# Fitting a helical minibinder to a charged loop surface on a monooxygenase family protein

Loops that mix methionine and threonine with lysine and arginine pose a double problem: a binder must cover nonpolar atoms while leaving nearby charges with water or a partner. The site considered here, on an antibiotic biosynthesis monooxygenase family protein from Marinobacterium, is of this kind. All structures and effects described were predicted, and none came from a binding measurement.

Target sequence: MYARHLTFRSTPDNRPEIEAFAGEVYAFFQTLDGFVSVVFGVSEDETEYGSFSLWDTREAAENAGRRAGEEIATRHKRVMMTKAEVKYFEAFSPAQLNRRD

Starting minibinder, 92 residues: SRKVVLSPVMIDILRDAFDGAEEDEEMLRYVVARIVDFFTREAGVEEEAIEATAREILSIGKEKGLSFEEFADLVAEKAQELHDAGEAARAQ

Here is the predicted structure of the unmutated complex.
């Protein structure tokens, strides 16, 4: 499995639109093969926003990012005050999580 | 009569991009475009005009070697100018 971490900066004034944008992304991700989960977050001062999504494969995560960028983010470009920063992580579970005692 | 004033958070975002411009000029241009868009969205200004204004701002700042404070003033000035042009066009 692979995690996709996306962040960008914005303003507190943009939060209502960013939350609506996140809802569109979540609904879209649910239609894609390999989607596992996503969490959306905002910094305490409401100036940094982001998501952490989990996918079966890196290819699924990359495809989801490309598709969401083309199909959704283009309608919300004005609230992304910086370009998105994206990182990919290979997911791993500590041995404690894998034991089913 | 209205003067564009960059909020503290916009100043912080712009300063970070300005300070990093030698390594990432594209990020500075993007940030400038988003600030200009923020102040011109209600005036019906098209994205192409916003992007052209951002390129102009960067060109002037580079040519004249503007300090951050001078550069931020230029951003506010050009955003106001573009907003007023958009309002004038819509009033026709």
């Amino acid at each position: 499995m692979y995690a996709r971490h996306l962040t960008f900066r914005s303003t507190p004034d943009n939060r209502p639109e960013i939350e609506a944008f996140a809802g569109e992304v979540y609904a879209f991700f649910q239609t894609l093969d390999g989607f596992v989960s996503v969490v959306f977050g905002v910094s305490e001062d409401e100036t940094e926003y982001g998501s952490f999504s989990l996918w079966d494969t890196r290819e699924a995560a990359e495809n989801a990012g490309r598709r969401a960028g083309e199909e959704i983010a283009t309608r919300h470009k004005r609230v992304m005050m910086t370009k998105a920063e994206v990182k990919y992580f290979e997911a791993f579970s500590p041995a404690q999580l894998n034991r089913r005692d | 009569s209205r003067k564009v004033v960059l909020s503290p958070v916009m100043i912080d975002i712009l300063r970070d991009a300005f300070d990093g411009a030698e390594e990432d000029e594209e990020m500075l241009r993007y940030v400038v475009a988003r600030i200009v868009d923020f102040f011109t969205r209600e005036a019906g200004v098209e994205e192409e005009a916003i992007e052209a204004t951002a390129r102009e701002i960067l060109s002037i700042g580079k040519e004249k070697g503007l300090s951050f404070e001078e550069f931020a003033d230029l951003v506010a000035e050009k955003a106001q100018e573009l907003h007023d042009a958009g309002e004038a066009a819509r009033a026709q």

At the start, binder helix 1 lay against target R9, T11, T47 and M81. Helix 2 followed the target from K77 to K83, and helix 3 formed salt bridges to target K77. Each step made one change to the running best and was compared with it.

## Step 1: V9M

The predicted effect of V9M, in binder helix 1, was positive. Valine had touched target T11 and T47, and the longer methionine also reached S10 and M81. Binder I13 gained contact with target M81 and T82, while binder Y30 and M27 each lost some packing there. A flexible, unbranched side chain may have suited this spot better, and M9 was carried forward.

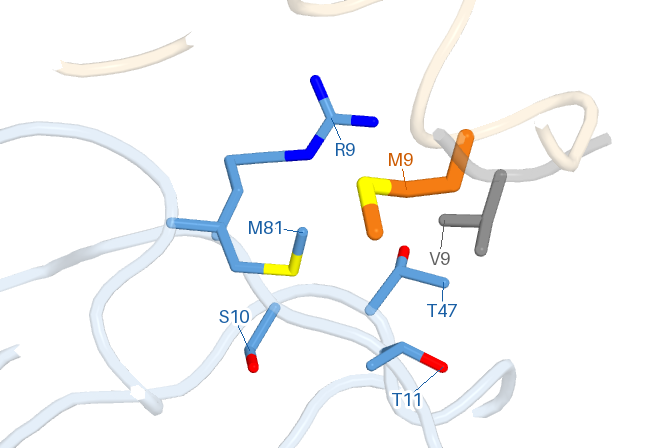
V9M beside target S10, T11, T47 and M81, with the old side chain in gray, the new one in orange and target residues in blue. Only one of the repeated predictions is pictured each time, with dashes for its possible hydrogen bonds; some don't hold up in repeat predictions, and the text doesn't count them.

## Step 2: Y30F

Y30F, in helix 2, gave a poorer predicted binder. Phenylalanine still rested on target T82 and K83, but lacked the hydroxyl that had hydrogen-bonded to the backbone of target M80. That bond was the likely loss, and Y30 stayed.

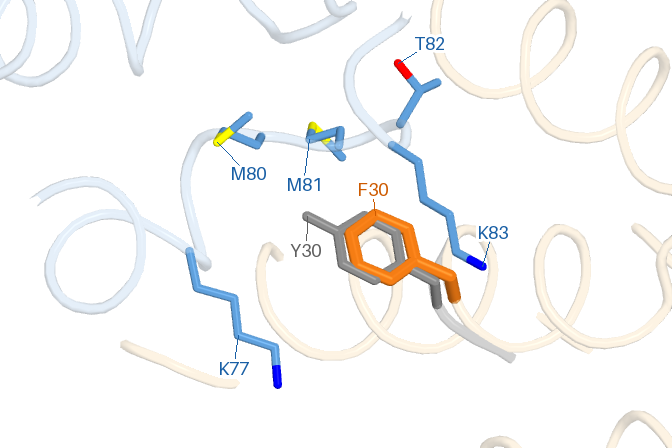
Y30F shown with target M80, M81, T82 and K83.

## Step 3: R34E

R34E, also in helix 2, was predicted to be severely damaging. Arginine had lain against target K77 and M81. Although a glutamate might seem a natural partner for that lysine, the complex could no longer be modelled reliably, leaving no new contacts to explain the result.

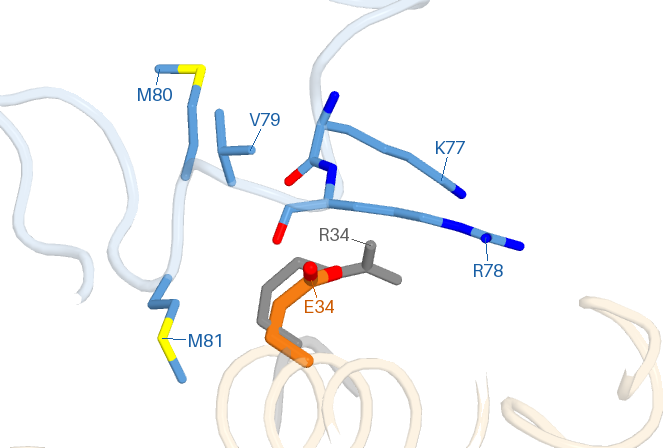
R34E alongside the target segment from K77 to M81.

## Step 4: M9A

M9A was predicted to be tolerated, roughly matching the running best, which kept M9. Of methionine's target partners, alanine retained only T11, while packing shifted around binder I13, M27 and Y30. Since so small a residue did about as well, methionine's reach alone probably did not explain its advantage over valine.

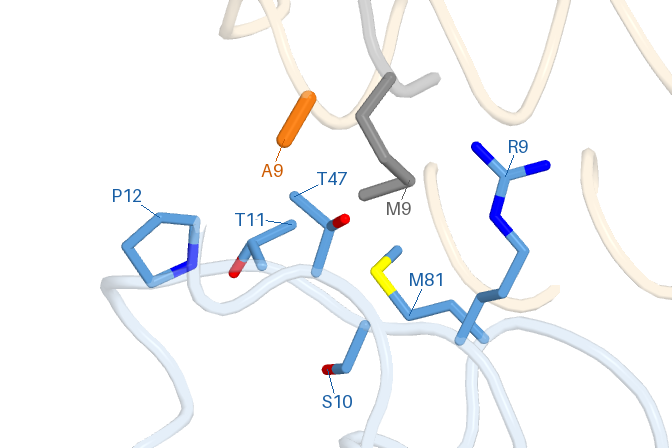
M9A with target S10, T11, T47 and M81.

## Step 5: M9L

M9L underperformed badly in silico. Methionine had fitted among target S10, T11, T47 and M81, whereas the leucine variant found no dependable placement. With methionine and alanine both ahead of valine and leucine, this position may disfavor branching.

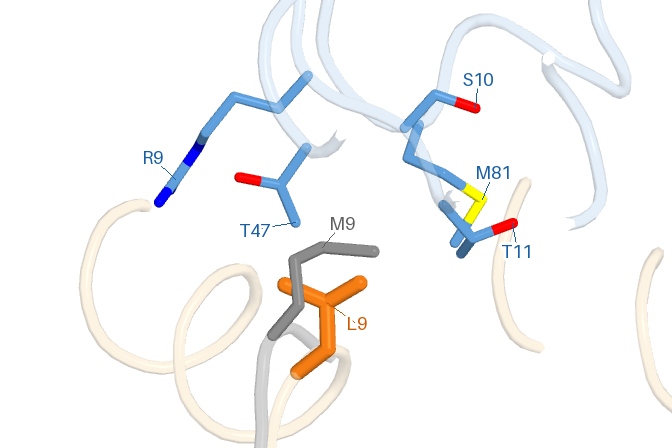
M9L near target R9, S10, T11, T47 and M81.

## Step 6: Y30I

Y30I was computed to be unfavorable. Isoleucine kept contact with target K83 but lost T82 and the hydrogen bond to the M80 backbone. A new salt bridge from binder D24 to target K83 evidently did not compensate. Both replacements thus pointed to the value of tyrosine's hydroxyl.

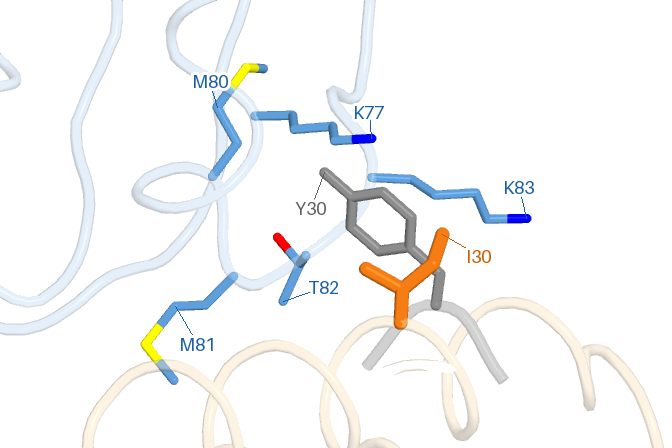
Y30I facing target K77 and the stretch from M80 to K83.

## Step 7: E26D

The predicted effect of E26D, in helix 2, was neutral. Glutamate had formed a salt bridge with target K83, which the shorter aspartate scarcely reached. The pairing apparently contributed little, as is common where water competes for charges. The running best kept E26.

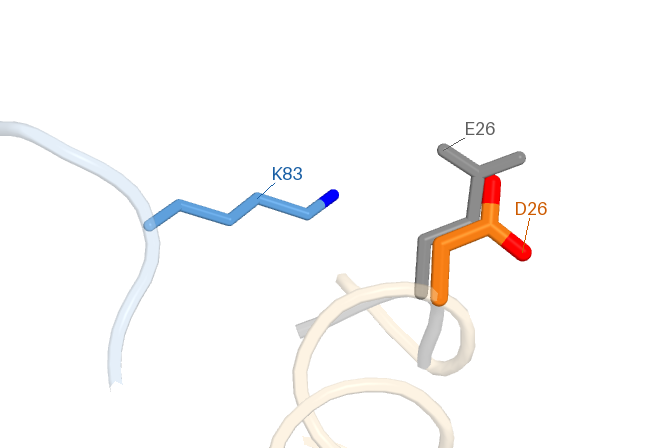
E26D next to target K83.

## Step 8: D12W

D12W, in helix 1, made a far poorer predicted binder. In the running best, aspartate formed a salt bridge with target R9; with tryptophan, the binder's position became uncertain. Lost charge, added bulk or both could have been responsible.

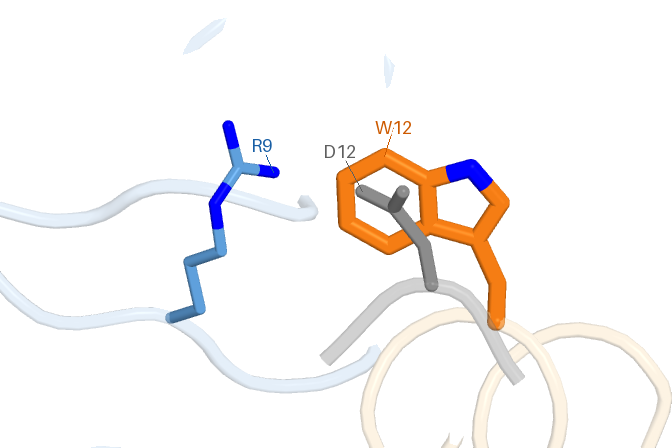
D12W shown with target R9.

## Step 9: F38Y

F38Y, in helix 2, outperformed the running best in silico and was kept. Phenylalanine had simply leaned on target D13, whereas tyrosine also hydrogen-bonded to it and touched target T11. Elsewhere, binder Y30 regained target M81, and binder E26 lost its salt bridge. The hydroxyl probably helped by giving a polar neighbor a partner while preserving the ring.

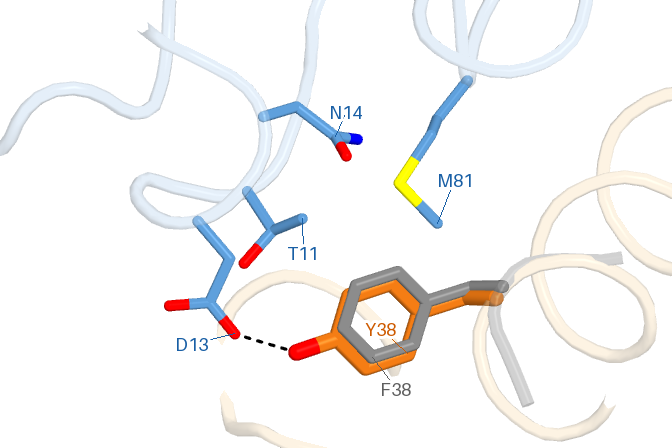
F38Y among target T11, D13, N14 and M81.

## Step 10: M27E

M27E, in helix 2, was predicted to be advantageous and joined M9 and Y38 in the running best. Both side chains rested against target K83. Glutamate may have complemented that lysine's charge, although no salt bridge appeared between them. Binder D16 also gained a salt bridge to target R9, and binder V31 met target T82.

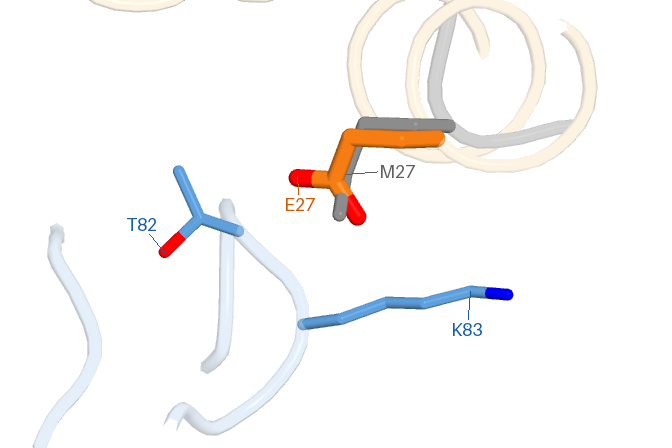
M27E beside target T82 and K83.

## Step 11: I35L

I35L, in helix 2, had a negative predicted effect. Either isomer only grazed target M81, and binder Y38 gained contact with that methionine. These contacts did not explain the decline.

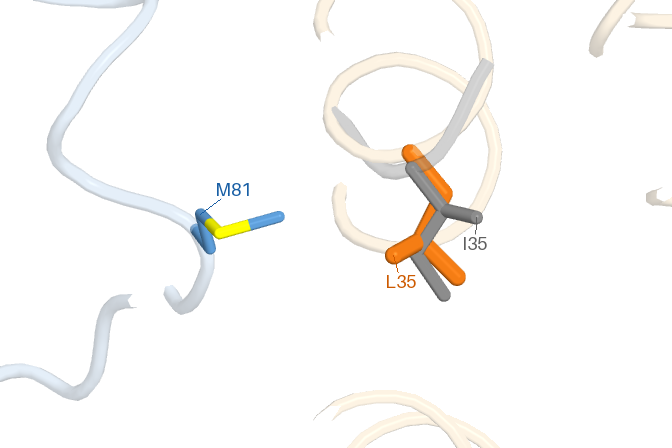
I35L near target M81.

## Step 12: R34N

R34N underperformed in silico. Asparagine kept contact with target M81 but left K77, and binder E51 lost its salt bridge to that lysine. Binder Y38 also lost packing against target D13. Relieving the close approach of like charges was apparently worth less than the arrangement arginine supported.

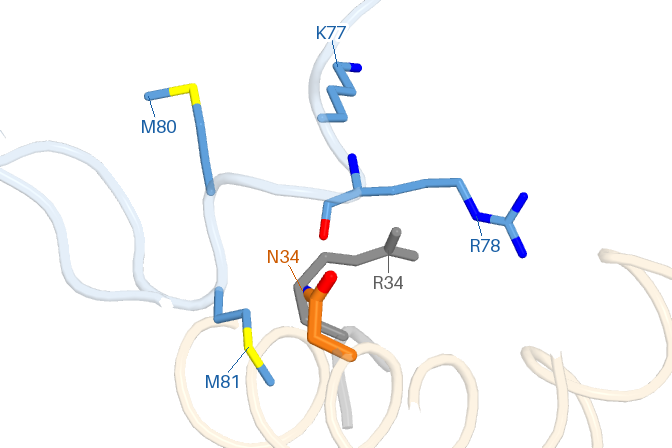
R34N with target K77, R78, M80 and M81.

## Step 13: R34L

R34L was computed to be strongly unfavorable. Arginine had spanned target K77 and M81, but leucine yielded no trustworthy model of the complex. Acidic, neutral polar and nonpolar replacements had all fallen short, suggesting a need for arginine's length, its charged tip or both.

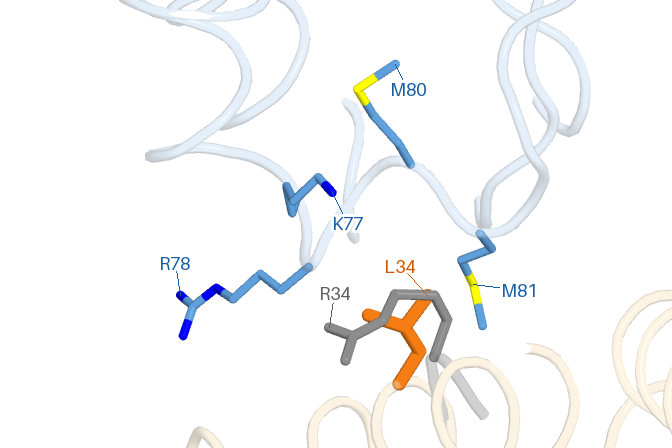
R34L opposite target K77, R78, M80 and M81.

## Step 14: I35R

The predicted effect of I35R was strongly negative. Arginine made fuller contact with target M81 than isoleucine had, but binder M9, M10 and I13 lost their respective contacts with target S10, M81 and T82. Given the leucine result too, isoleucine's shape may have helped position the binder's own helices.

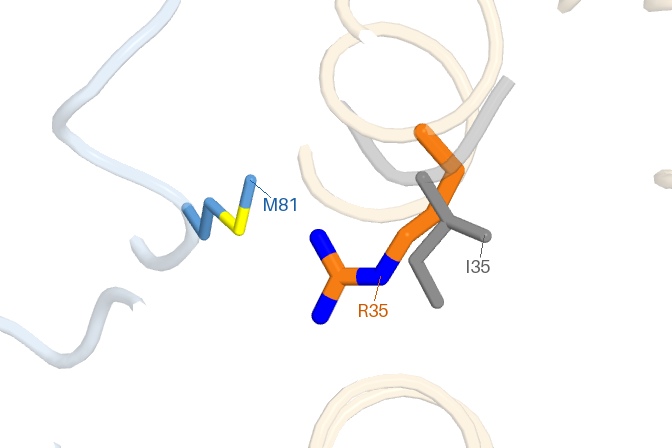
I35R shown with target M81.

## Step 15: I13K

I13K, in helix 1, produced a much poorer predicted binder. Isoleucine had nestled against target R9, M81 and T82, and the lysine variant could not be placed with any certainty. A positive charge was plausibly unwelcome between an arginine and a nonpolar methionine.

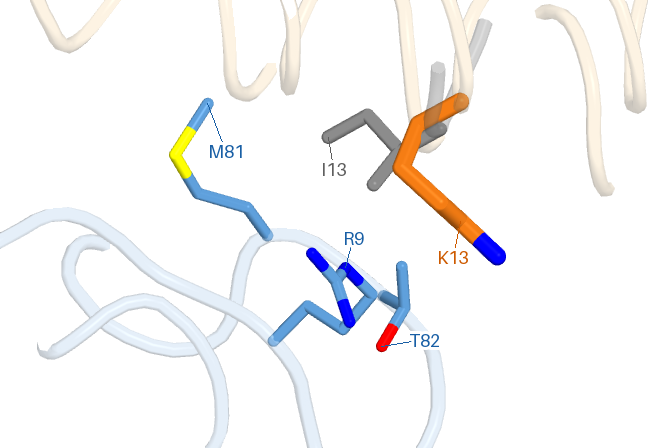
I13K among target R9, M81 and T82.

## Step 16: Y38T

Y38T was predicted to be highly damaging. Threonine gave up tyrosine's packing against target T11 and D13, along with the hydrogen bond, and merely brushed M81. Binder M9 and I13 lost contacts as well. A hydroxyl seemed useful here only on a side chain long enough to deliver it.

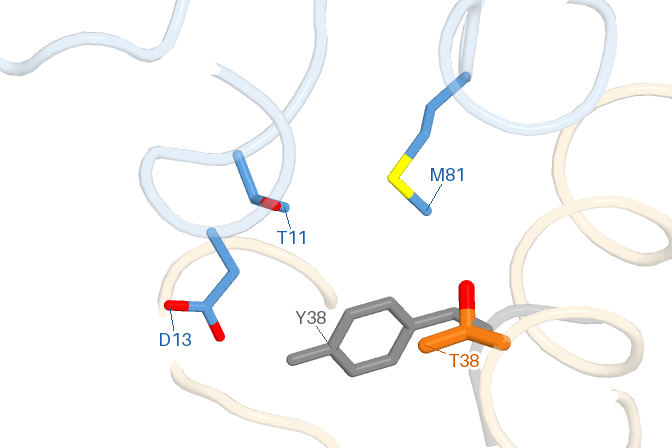
Y38T with target T11, D13 and M81.

## Step 17: I13L

I13L was computed to be unfavorable, and binder I13 stayed. Leucine preserved the contacts with target R9 and M81 but lost T82. Because the two isomers are similarly nonpolar, shape probably made the difference.

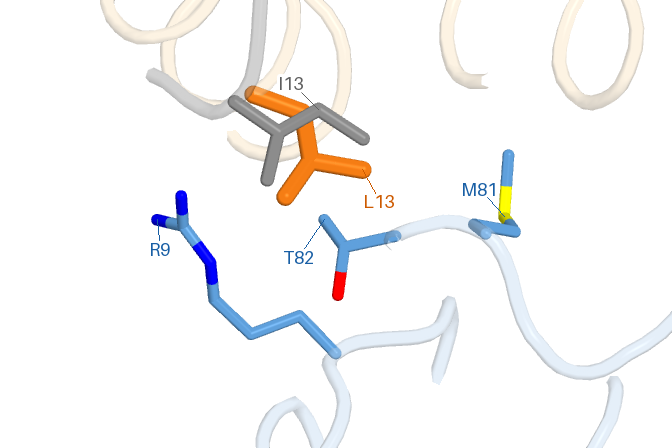
I13L beside target R9, M81 and T82.

## The design with V9M, M27E and F38Y

The best design overall carried V9M, M27E and F38Y. It was a far better predicted binder than the start, and its interface was modelled with confidence.

Final sequence: SRKVVLSPMMIDILRDAFDGAEEDEEELRYVVARIVDYFTREAGVEEEAIEATAREILSIGKEKGLSFEEFADLVAEKAQELHDAGEAARAQ

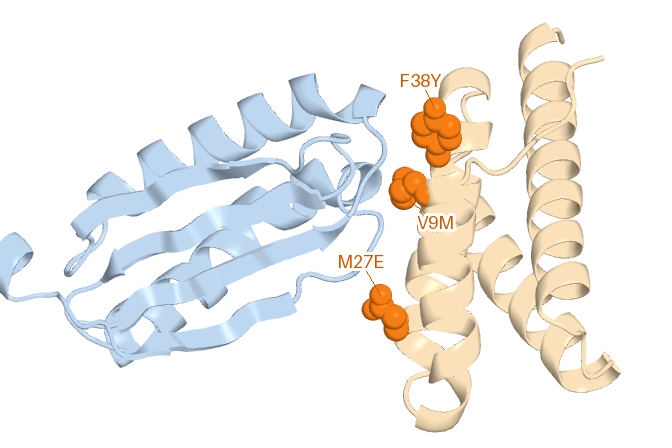
The whole final complex, with the target in pale blue, the binder in pale orange and the side chains from V9M, M27E and F38Y as orange spheres.

## What this target wants from a binder

The predictions favored tyrosines at binder positions 30 and 38, combining ring packing with hydrogen bonds to the target's M80 backbone and to D13, respectively. Around target M81, they favored isoleucine at binder positions 13 and 35, arginine at 34 despite the nearby target K77, and an unbranched residue at 9, where methionine and alanine fared about equally.

Acidic binder residues accompanied the target's positive charges: D16 paired with R9, E47 and E51 with K77, and E26 with K83. Of these, only E26 was varied, and aspartate served about as well. Glutamate was also preferred to methionine at binder position 27, beside target K83.

The predictions argued against removing either tyrosine's hydrogen bond, replacing binder R34, placing positive charge at binder position 13 or 35, or trading binder D12 for tryptophan. Even leucine, a seemingly mild substitute, was disfavored at positions 9, 13 and 35, suggesting that nonpolar side chains need a suitable shape for this site.